# A nanobody against a Clostridium prophage amidase

The surface this nanobody covers is mostly loops with short stretches of helix, mixing aromatic and aliphatic side chains with polar and acidic ones. It belongs to the N-acetylmuramoyl-L-alanine amidase of the Clostridium prophage LambdaCh01.

Target sequence: MYIINPNLKFRGLSYGNNPKMIILHHAEASDCSIQDIHSWHLNNGWSGCGYNYFIKKDGSIYKGRPGNAIGAHCLSYNSVSIGICTEGRFNIERMGEAQYNSLKELTRYLQNKYNINKIYAHSELNETDCPGKNFPLSKIKKEASSNLQNA

Starting nanobody: EVQLVESGGGLVQAGDSLRLSCTASGRIPSSSYMAWFRQAPGKEREFVSVIQLSRKLADYADSVRGRFSISADSAKNTVYLQMNSLKPEDTAVYYCAVLRRFRYGPYNLLSQVAHWGQGTQVTVSS

Here is the predicted structure of the unmutated complex.
Amino acid sequence: MYIINPNLKFRGLSYGNNPKMIILHHAEASDCSIQDIHSWHLNNGWSGCGYNYFIKKDGSIYKGRPGNAIGAHCLSYNSVSIGICTEGRFNIERMGEAQYNSLKELTRYLQNKYNINKIYAHSELNETDCPGKNFPLSKIKKEASSNLQNA
Amino acid sequence: EVQLVESGGGLVQAGDSLRLSCTASGRIPSSSYMAWFRQAPGKEREFVSVIQLSRKLADYADSVRGRFSISADSAKNTVYLQMNSLKPEDTAVYYCAVLRRFRYGPYNLLSQVAHWGQGTQVTVSS
Repeated sequence: MYIINPNLKFRGLSYGNNPKMIILHHAEASDCSIQDIHSWHLNNGWSGCGYNYFIKKDGSIYKGRPGNAIGAHCLSYNSVSIGICTEGRFNIERMGEAQYNSLKELTRYLQNKYNINKIYAHSELNETDCPGKNFPLSKIKKEASSNLQNA
Repeated sequence: EVQLVESGGGLVQAGDSLRLSCTASGRIPSSSYMAWFRQAPGKEREFVSVIQLSRKLADYADSVRGRFSISADSAKNTVYLQMNSLKPEDTAVYYCAVLRRFRYGPYNLLSQVAHWGQGTQVTVSS
């Protein structure tokens, strides 16, 4: 698994994130870069990209906000989580195989790195439809459970 | 029609605390988001903090994280912003707002505001 470092320039990160869960998101944009997300979050008053990782539709994995920094992706959970954003609008489209395979591999990697048992959709923790009704939530949760049993 | 009235602004010195209040005069659904924004002279209005009323879920702009705290009292139809360790950079007019939606996604957060308050001035001298 290869993670691209886009060398984003953040504006004054706050640290002390203690990851206890992975939270899954979509970008709500069918075609976007991690630089687009970084710009959107800067323009809205955050230090830049609020997600720790971003997965493009082609399966490319980009590093976002450092894992020890407090995130900007889930109300009240930003200091206890790792946020994974996926390119797409999964209320109106479906996740492709390349993107799903990267999500599966990244989830396994992060579960081992942070000793994380719990994987949530953003909608399970906040009042939102993110990551969209077509997001393969049941499938990835099943994979995440298997990862822990085989550790 | 919903009206929002802010209070609690004033002139303080660096390091001081202030508590802003925002009282709504109309019905706001419990699933709604309320937020604070601020505008310094010559600058665009910027996000400060947000709270989801029913579950009290909150977030902050990174520039105020750890110093500011947002809360709500549903019995009083009021949202508060506790501002501690104030800095001259916090000098601005502070606006209360009701949001149609709150999302971290590809949108201008200002475009999501349904109702604005009139604003209250906060001035922090060095």

All structures and outcomes here are computed, and none has been tested by experiment. Numbering runs sequentially along each chain, without an antibody scheme. Every replacement is in the binder, and each mutant is compared with the baseline, the best design so far.

## Leucine 110 to isoleucine

Leu110, in CDR3, has no lasting contact with the target. With isoleucine in place, the binder is predicted to roughly match the baseline, which stays. Ile110 makes no lasting contact either, which probably explains the indifference.

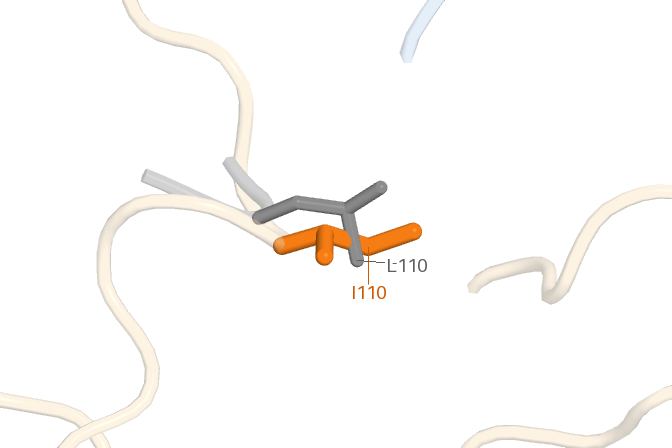
Leucine 110 to isoleucine, with no target residue near enough to draw; close-ups show old side chains gray, new ones orange and target residues blue. In every panel, a dashed line is a polar contact in that particular model; some don't hold up in repeat predictions, and the text doesn't count them.

## Tyrosine 33 to proline, leucine 109 to arginine

Tyr33, in CDR1, rests against target Leu75 and hydrogen-bonds to the backbone of target Glu127. Leu109, in CDR3, lies against target Asn44 and bonds to it through its own backbone. The modelled complex appears far less stable than the baseline. No reliable pose emerges, so neither the lost ring nor the added charge can be singled out.

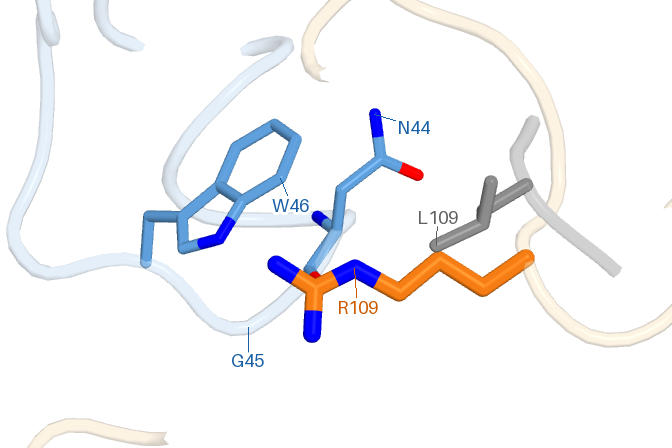
Leucine 109 to arginine, beside target Asn44, Gly45 and Trp46.

## Tyrosine 104 to phenylalanine, leucine 109 to tyrosine

Tyr104, in CDR3, nestles among target Trp46, Ala72, His73, Cys74 and Leu75, its backbone bonded to target His41. Leu109 covers target Asn44. This mutant is predicted to be much the weaker binder. Its placement is uncertain, and either the missing hydroxyl or the bulk at 109 could be responsible.

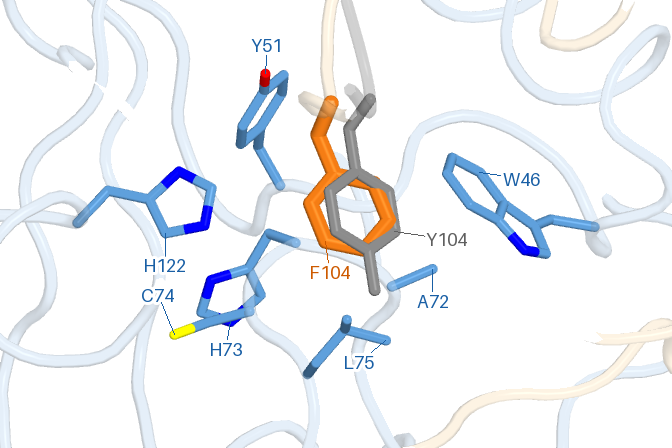
Tyrosine 104 to phenylalanine, among target Trp46, Ala72, His73 and Leu75.

## Tyrosine 33 to asparagine, asparagine 108 to arginine, leucine 109 to tyrosine

Tyr33 meets target Leu75 and Glu127, while Asn108 grazes the target Asn44 that Leu109 covers. The computed interface is far poorer than the baseline's. The model settles on no pose, though lost nonpolar packing is a plausible cause.

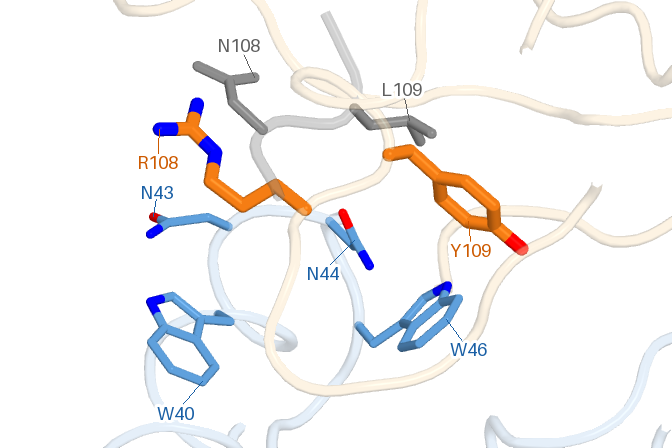
Leucine 109 to tyrosine and asparagine 108 to arginine, near target Trp40, Asn44 and Trp46.

## Arginine 55 to leucine, tyrosine 104 to glutamine, tyrosine 107 to asparagine

Arg55, in CDR2, leans on target Glu127. Tyr104 fills its pocket beside target Trp46, and the backbone of Tyr107 bonds to target Asn44. With these replacements, the binder is expected to fall far short of the baseline. No dependable pose is found; removing aromatic surface and a charge together may cost too much.

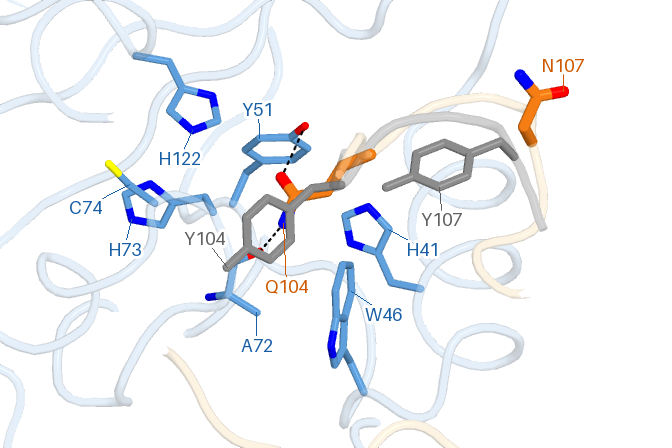
Tyrosine 104 to glutamine and tyrosine 107 to asparagine, with target His41, Trp46 and His73.

## Glutamine 52 to histidine, leucine 110 to isoleucine, serine 111 to alanine

Gln52, in CDR2, touches target Glu127, while Leu110 and Ser111 have no steady partner. The modelled complex appears more stable, and all three replacements enter the baseline. His52 keeps the contact and adds a hydrogen bond to Glu127, a natural pairing of imidazole and acid. Ile110 and Ala111 stay clear, and binder Arg65 now reaches target Ser14. The new bond is a plausible cause, but histidine is not tested alone.

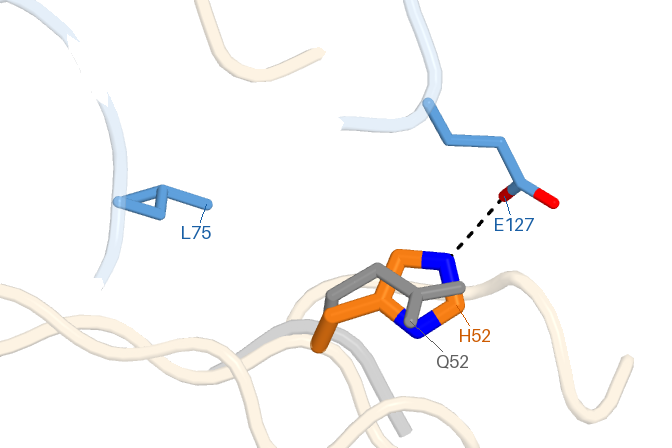
Glutamine 52 to histidine, near target Leu75 and Glu127.

## Alanine 58 to threonine

Ala58, in CDR2, hydrogen-bonds through its backbone to target Ser76. The threonine mutant is predicted to be the stronger binder and becomes the baseline. Those bonds persist, while binder Asp62 trades a bond to the backbone of target Ser47 for one to target Ser14. The local contacts do not explain the gain, although a β-branched residue might steady the strand.

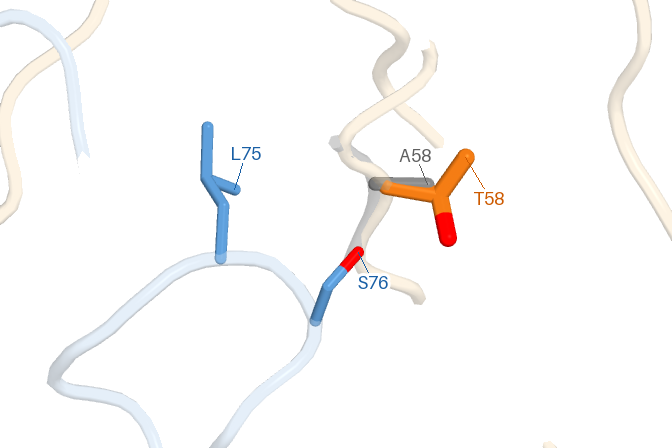
Alanine 58 to threonine, beside target Leu75 and Ser76.

## Tyrosine 104 to phenylalanine, tyrosine 107 to tryptophan, leucine 109 to phenylalanine

In this baseline, Tyr104 also hydrogen-bonds to target Asn78, while the backbones of Tyr107 and Leu109 hold target Asn44. The computed interface is much worse than the baseline's. No trustworthy pose results. Phenylalanine cannot make the Asn78 bond, but the larger residues at 107 and 109 may matter too.

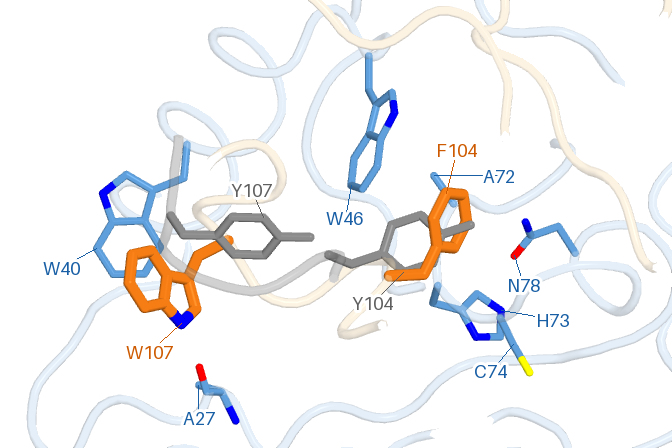
Tyrosine 104 to phenylalanine and tyrosine 107 to tryptophan, with target Trp40, Trp46 and Asn78.

## Threonine 58 to valine, tyrosine 104 to arginine, alanine 114 to valine

Thr58 pairs with target Ser76, Tyr104 occupies its pocket, and Ala114, in CDR3, has no steady contact. With these replacements, the binder is predicted to trail the baseline badly. Val58 keeps the backbone bonds and Val114 stays clear. Arg104 bonds to the backbone of target Ala72 but loses target Cys74, Leu75 and Asn78, suggesting that a flexible cation fills the pocket poorly.

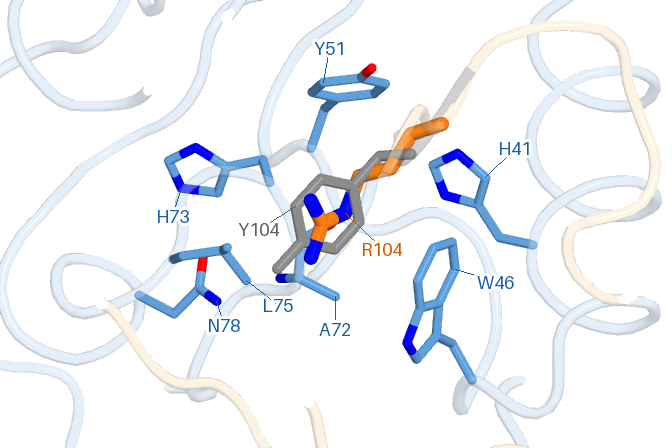
Tyrosine 104 to arginine, among target Trp46, Ala72, Leu75 and Asn78.

## Histidine 52 to tyrosine, phenylalanine 102 to tryptophan, proline 106 to phenylalanine

His52 bonds to target Glu127. In CDR3, Phe102 contacts target Trp46 and Leu75, and Pro106 contacts target Glu28 and Trp40. The modelled complex appears far less stable than the baseline. The larger rings keep these neighbours, but the Glu127 bond disappears and Tyr104 loses target His41 and Leu75. The added bulk may unseat CDR3.

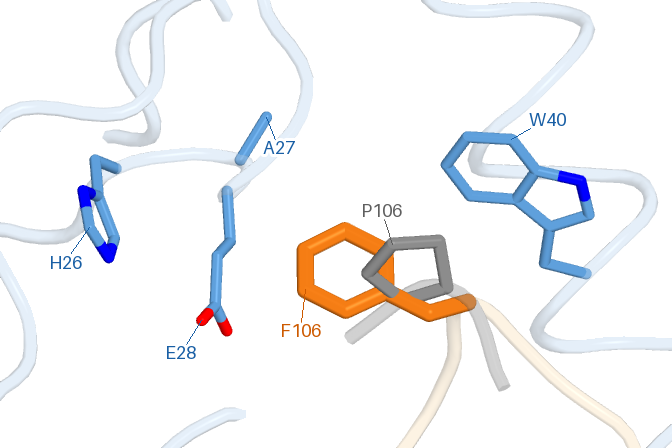
Proline 106 to phenylalanine, near target Glu28 and Trp40.

## Leucine 109 to serine

Leu109 meets target Asn44 with both side chain and backbone. The serine mutant is predicted to bind far more weakly than the baseline, and no convincing pose forms. Serine could still offer the backbone bond, so this lone replacement suggests that leucine's nonpolar side chain matters, for packing or for loop shape.

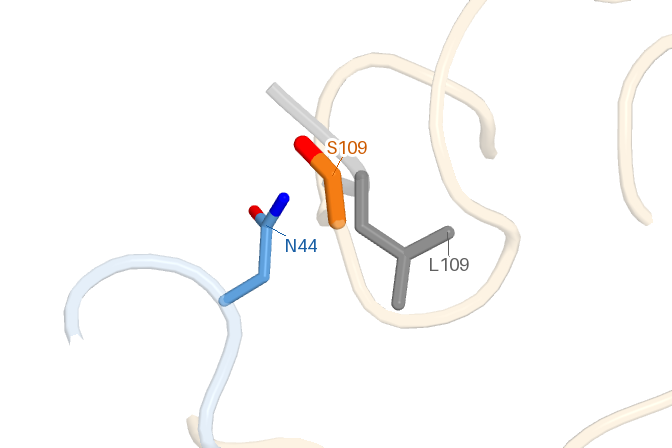
Leucine 109 to serine, laid onto the baseline's pose beside target Asn44.

## Asparagine 108 to serine, alanine 114 to threonine

Asn108 only brushes target Asn44, and Ala114 has no steady partner. The computed interface improves, and both replacements join the baseline. Neither residue gains a contact. Instead, Tyr104 shifts its backbone bond from target His41 to Asn44, now resting against His41 and leaving target Cys74. The pair may act indirectly, by reshaping CDR3.

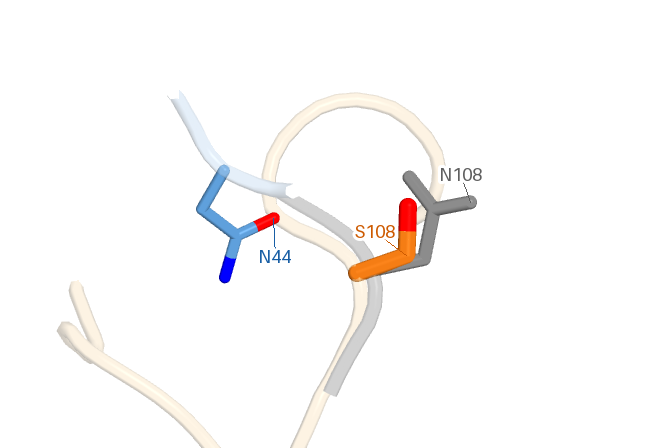
Asparagine 108 to serine, beside target Asn44.

## Tyrosine 104 to valine, leucine 109 to phenylalanine

Tyr104 spans its pocket from target His41 to Asn78, and Leu109 covers target Asn44. With both replaced, the binder is expected to perform far below the baseline. Phe109 keeps Asn44 and adds target Trp46, but Val104 reaches only His41 and Trp46. The largely vacated pocket is the likelier cause.

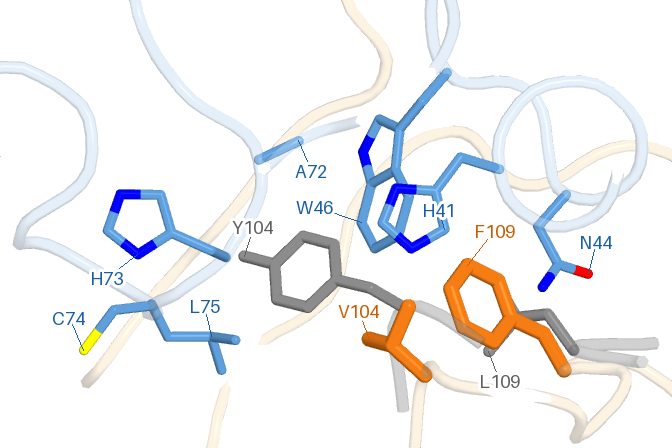
Tyrosine 104 to valine and leucine 109 to phenylalanine, with target His41, Asn44 and Trp46.

## Valine 50 to tyrosine, leucine 109 to asparagine

Val50, in CDR2, skims target Leu75, while Leu109 lies on target Asn44. The modelled complex appears much less stable than the baseline. Tyr50 finds no steady partner, and Asn109 keeps the backbone bond but loses the packing. This fits a need for leucine's side chain, though Tyr50 may share the blame.

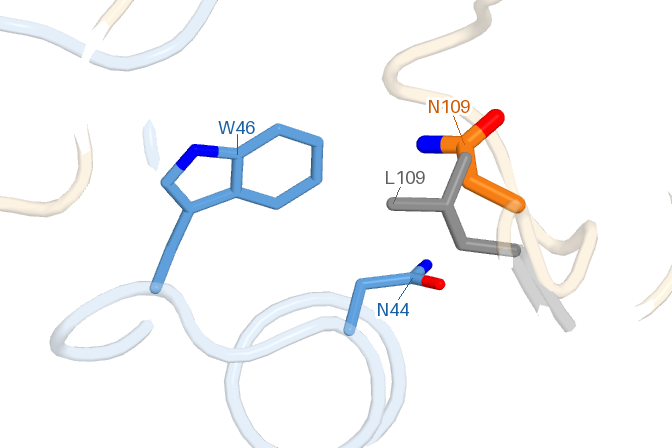
Leucine 109 to asparagine, near target Asn44 and Trp46.

## Aspartate 59 to tryptophan, serine 108 to leucine

Asp59, in CDR2, sits against target Trp46 and Leu75 and bonds to target Asn78. Ser108 grazes target Asn44. This mutant is predicted to bind far more weakly than the baseline. No clear pose emerges; a rigid indole may crowd the site, but Leu108 cannot be excluded.

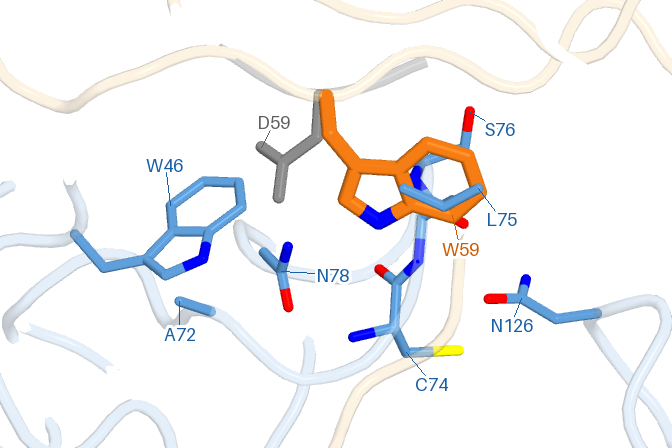
Aspartate 59 to tryptophan, laid onto the baseline's pose among target Trp46, Leu75 and Asn78.

## Aspartate 59 to methionine

Asp59 again starts against target Trp46 and Leu75, bonded to Asn78. The computed interface is about equal to the baseline's, so aspartate stays. Met59 gives up the bond and adds target Ala72, while Tyr104 loses some contacts. New nonpolar packing apparently offsets the losses.

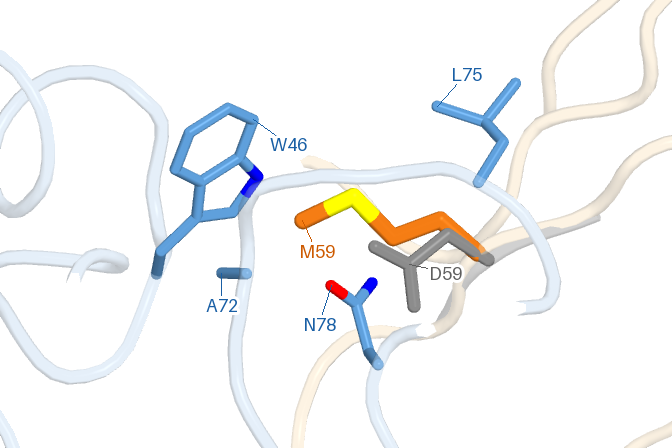
Aspartate 59 to methionine, among target Trp46, Ala72, Leu75 and Asn78.

## Phenylalanine 102 to methionine

Phe102 lies against target Trp46 and Leu75. With methionine in place, the binder is predicted to underperform the baseline, which stays. Met102 touches both residues, but Tyr104 loses target His41 and Asn44. A rigid phenyl ring probably fits here and braces its neighbour better than a flexible chain.

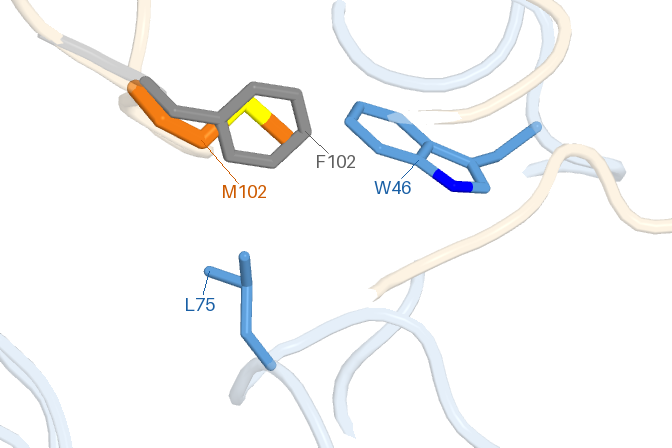
Phenylalanine 102 to methionine, beside target Trp46 and Leu75.

## What the target wants from a binder

The best design carries His52, Thr58, Ser108, Ile110, Ala111 and Thr114. Its interface is modelled with confidence, and it is predicted to bind far better than the starting nanobody.

Final sequence: EVQLVESGGGLVQAGDSLRLSCTASGRIPSSSYMAWFRQAPGKEREFVSVIHLSRKLTDYADSVRGRFSISADSAKNTVYLQMNSLKPEDTAVYYCAVLRRFRYGPYSLIAQVTHWGQGTQVTVSS

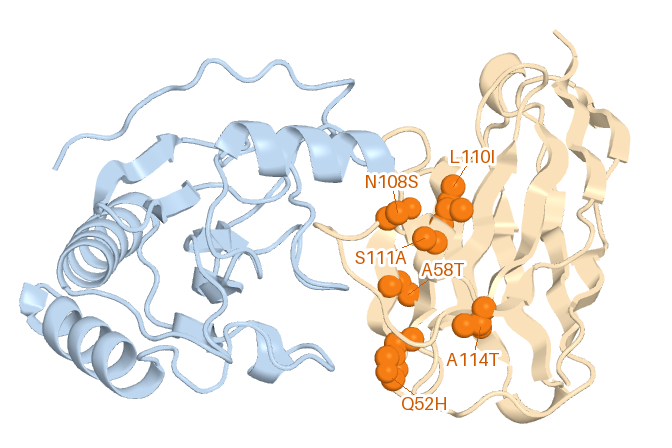
The final complex, with the target pale blue, the binder pale orange and the changed side chains as orange spheres.

The predictions favor an aromatic core around target Trp46 and Leu75, with phenylalanine at binder position 102 and tyrosine at 104, which also bonds to target Asn78. They favor leucine at 109 over target Asn44. Every mutant altering 104 or 109 fares far worse, although only serine 109 is tested alone.

Around this core, the favored binder offers histidine at 52 to target Glu127 and threonine at 58, its backbone paired with target Ser76. Position 59 accepts aspartate or methionine. The best design also keeps Tyr33 on target Leu75, and salt bridges from binder Asp62 to target Arg65 and from binder Arg103 to target Glu28, whose individual worth is untested.

The predictions argue against emptying the pocket at 104, making 109 small and polar, or adding several bulky rings at once. The modelled gains come from modest replacements at the rim that leave the core residues in place.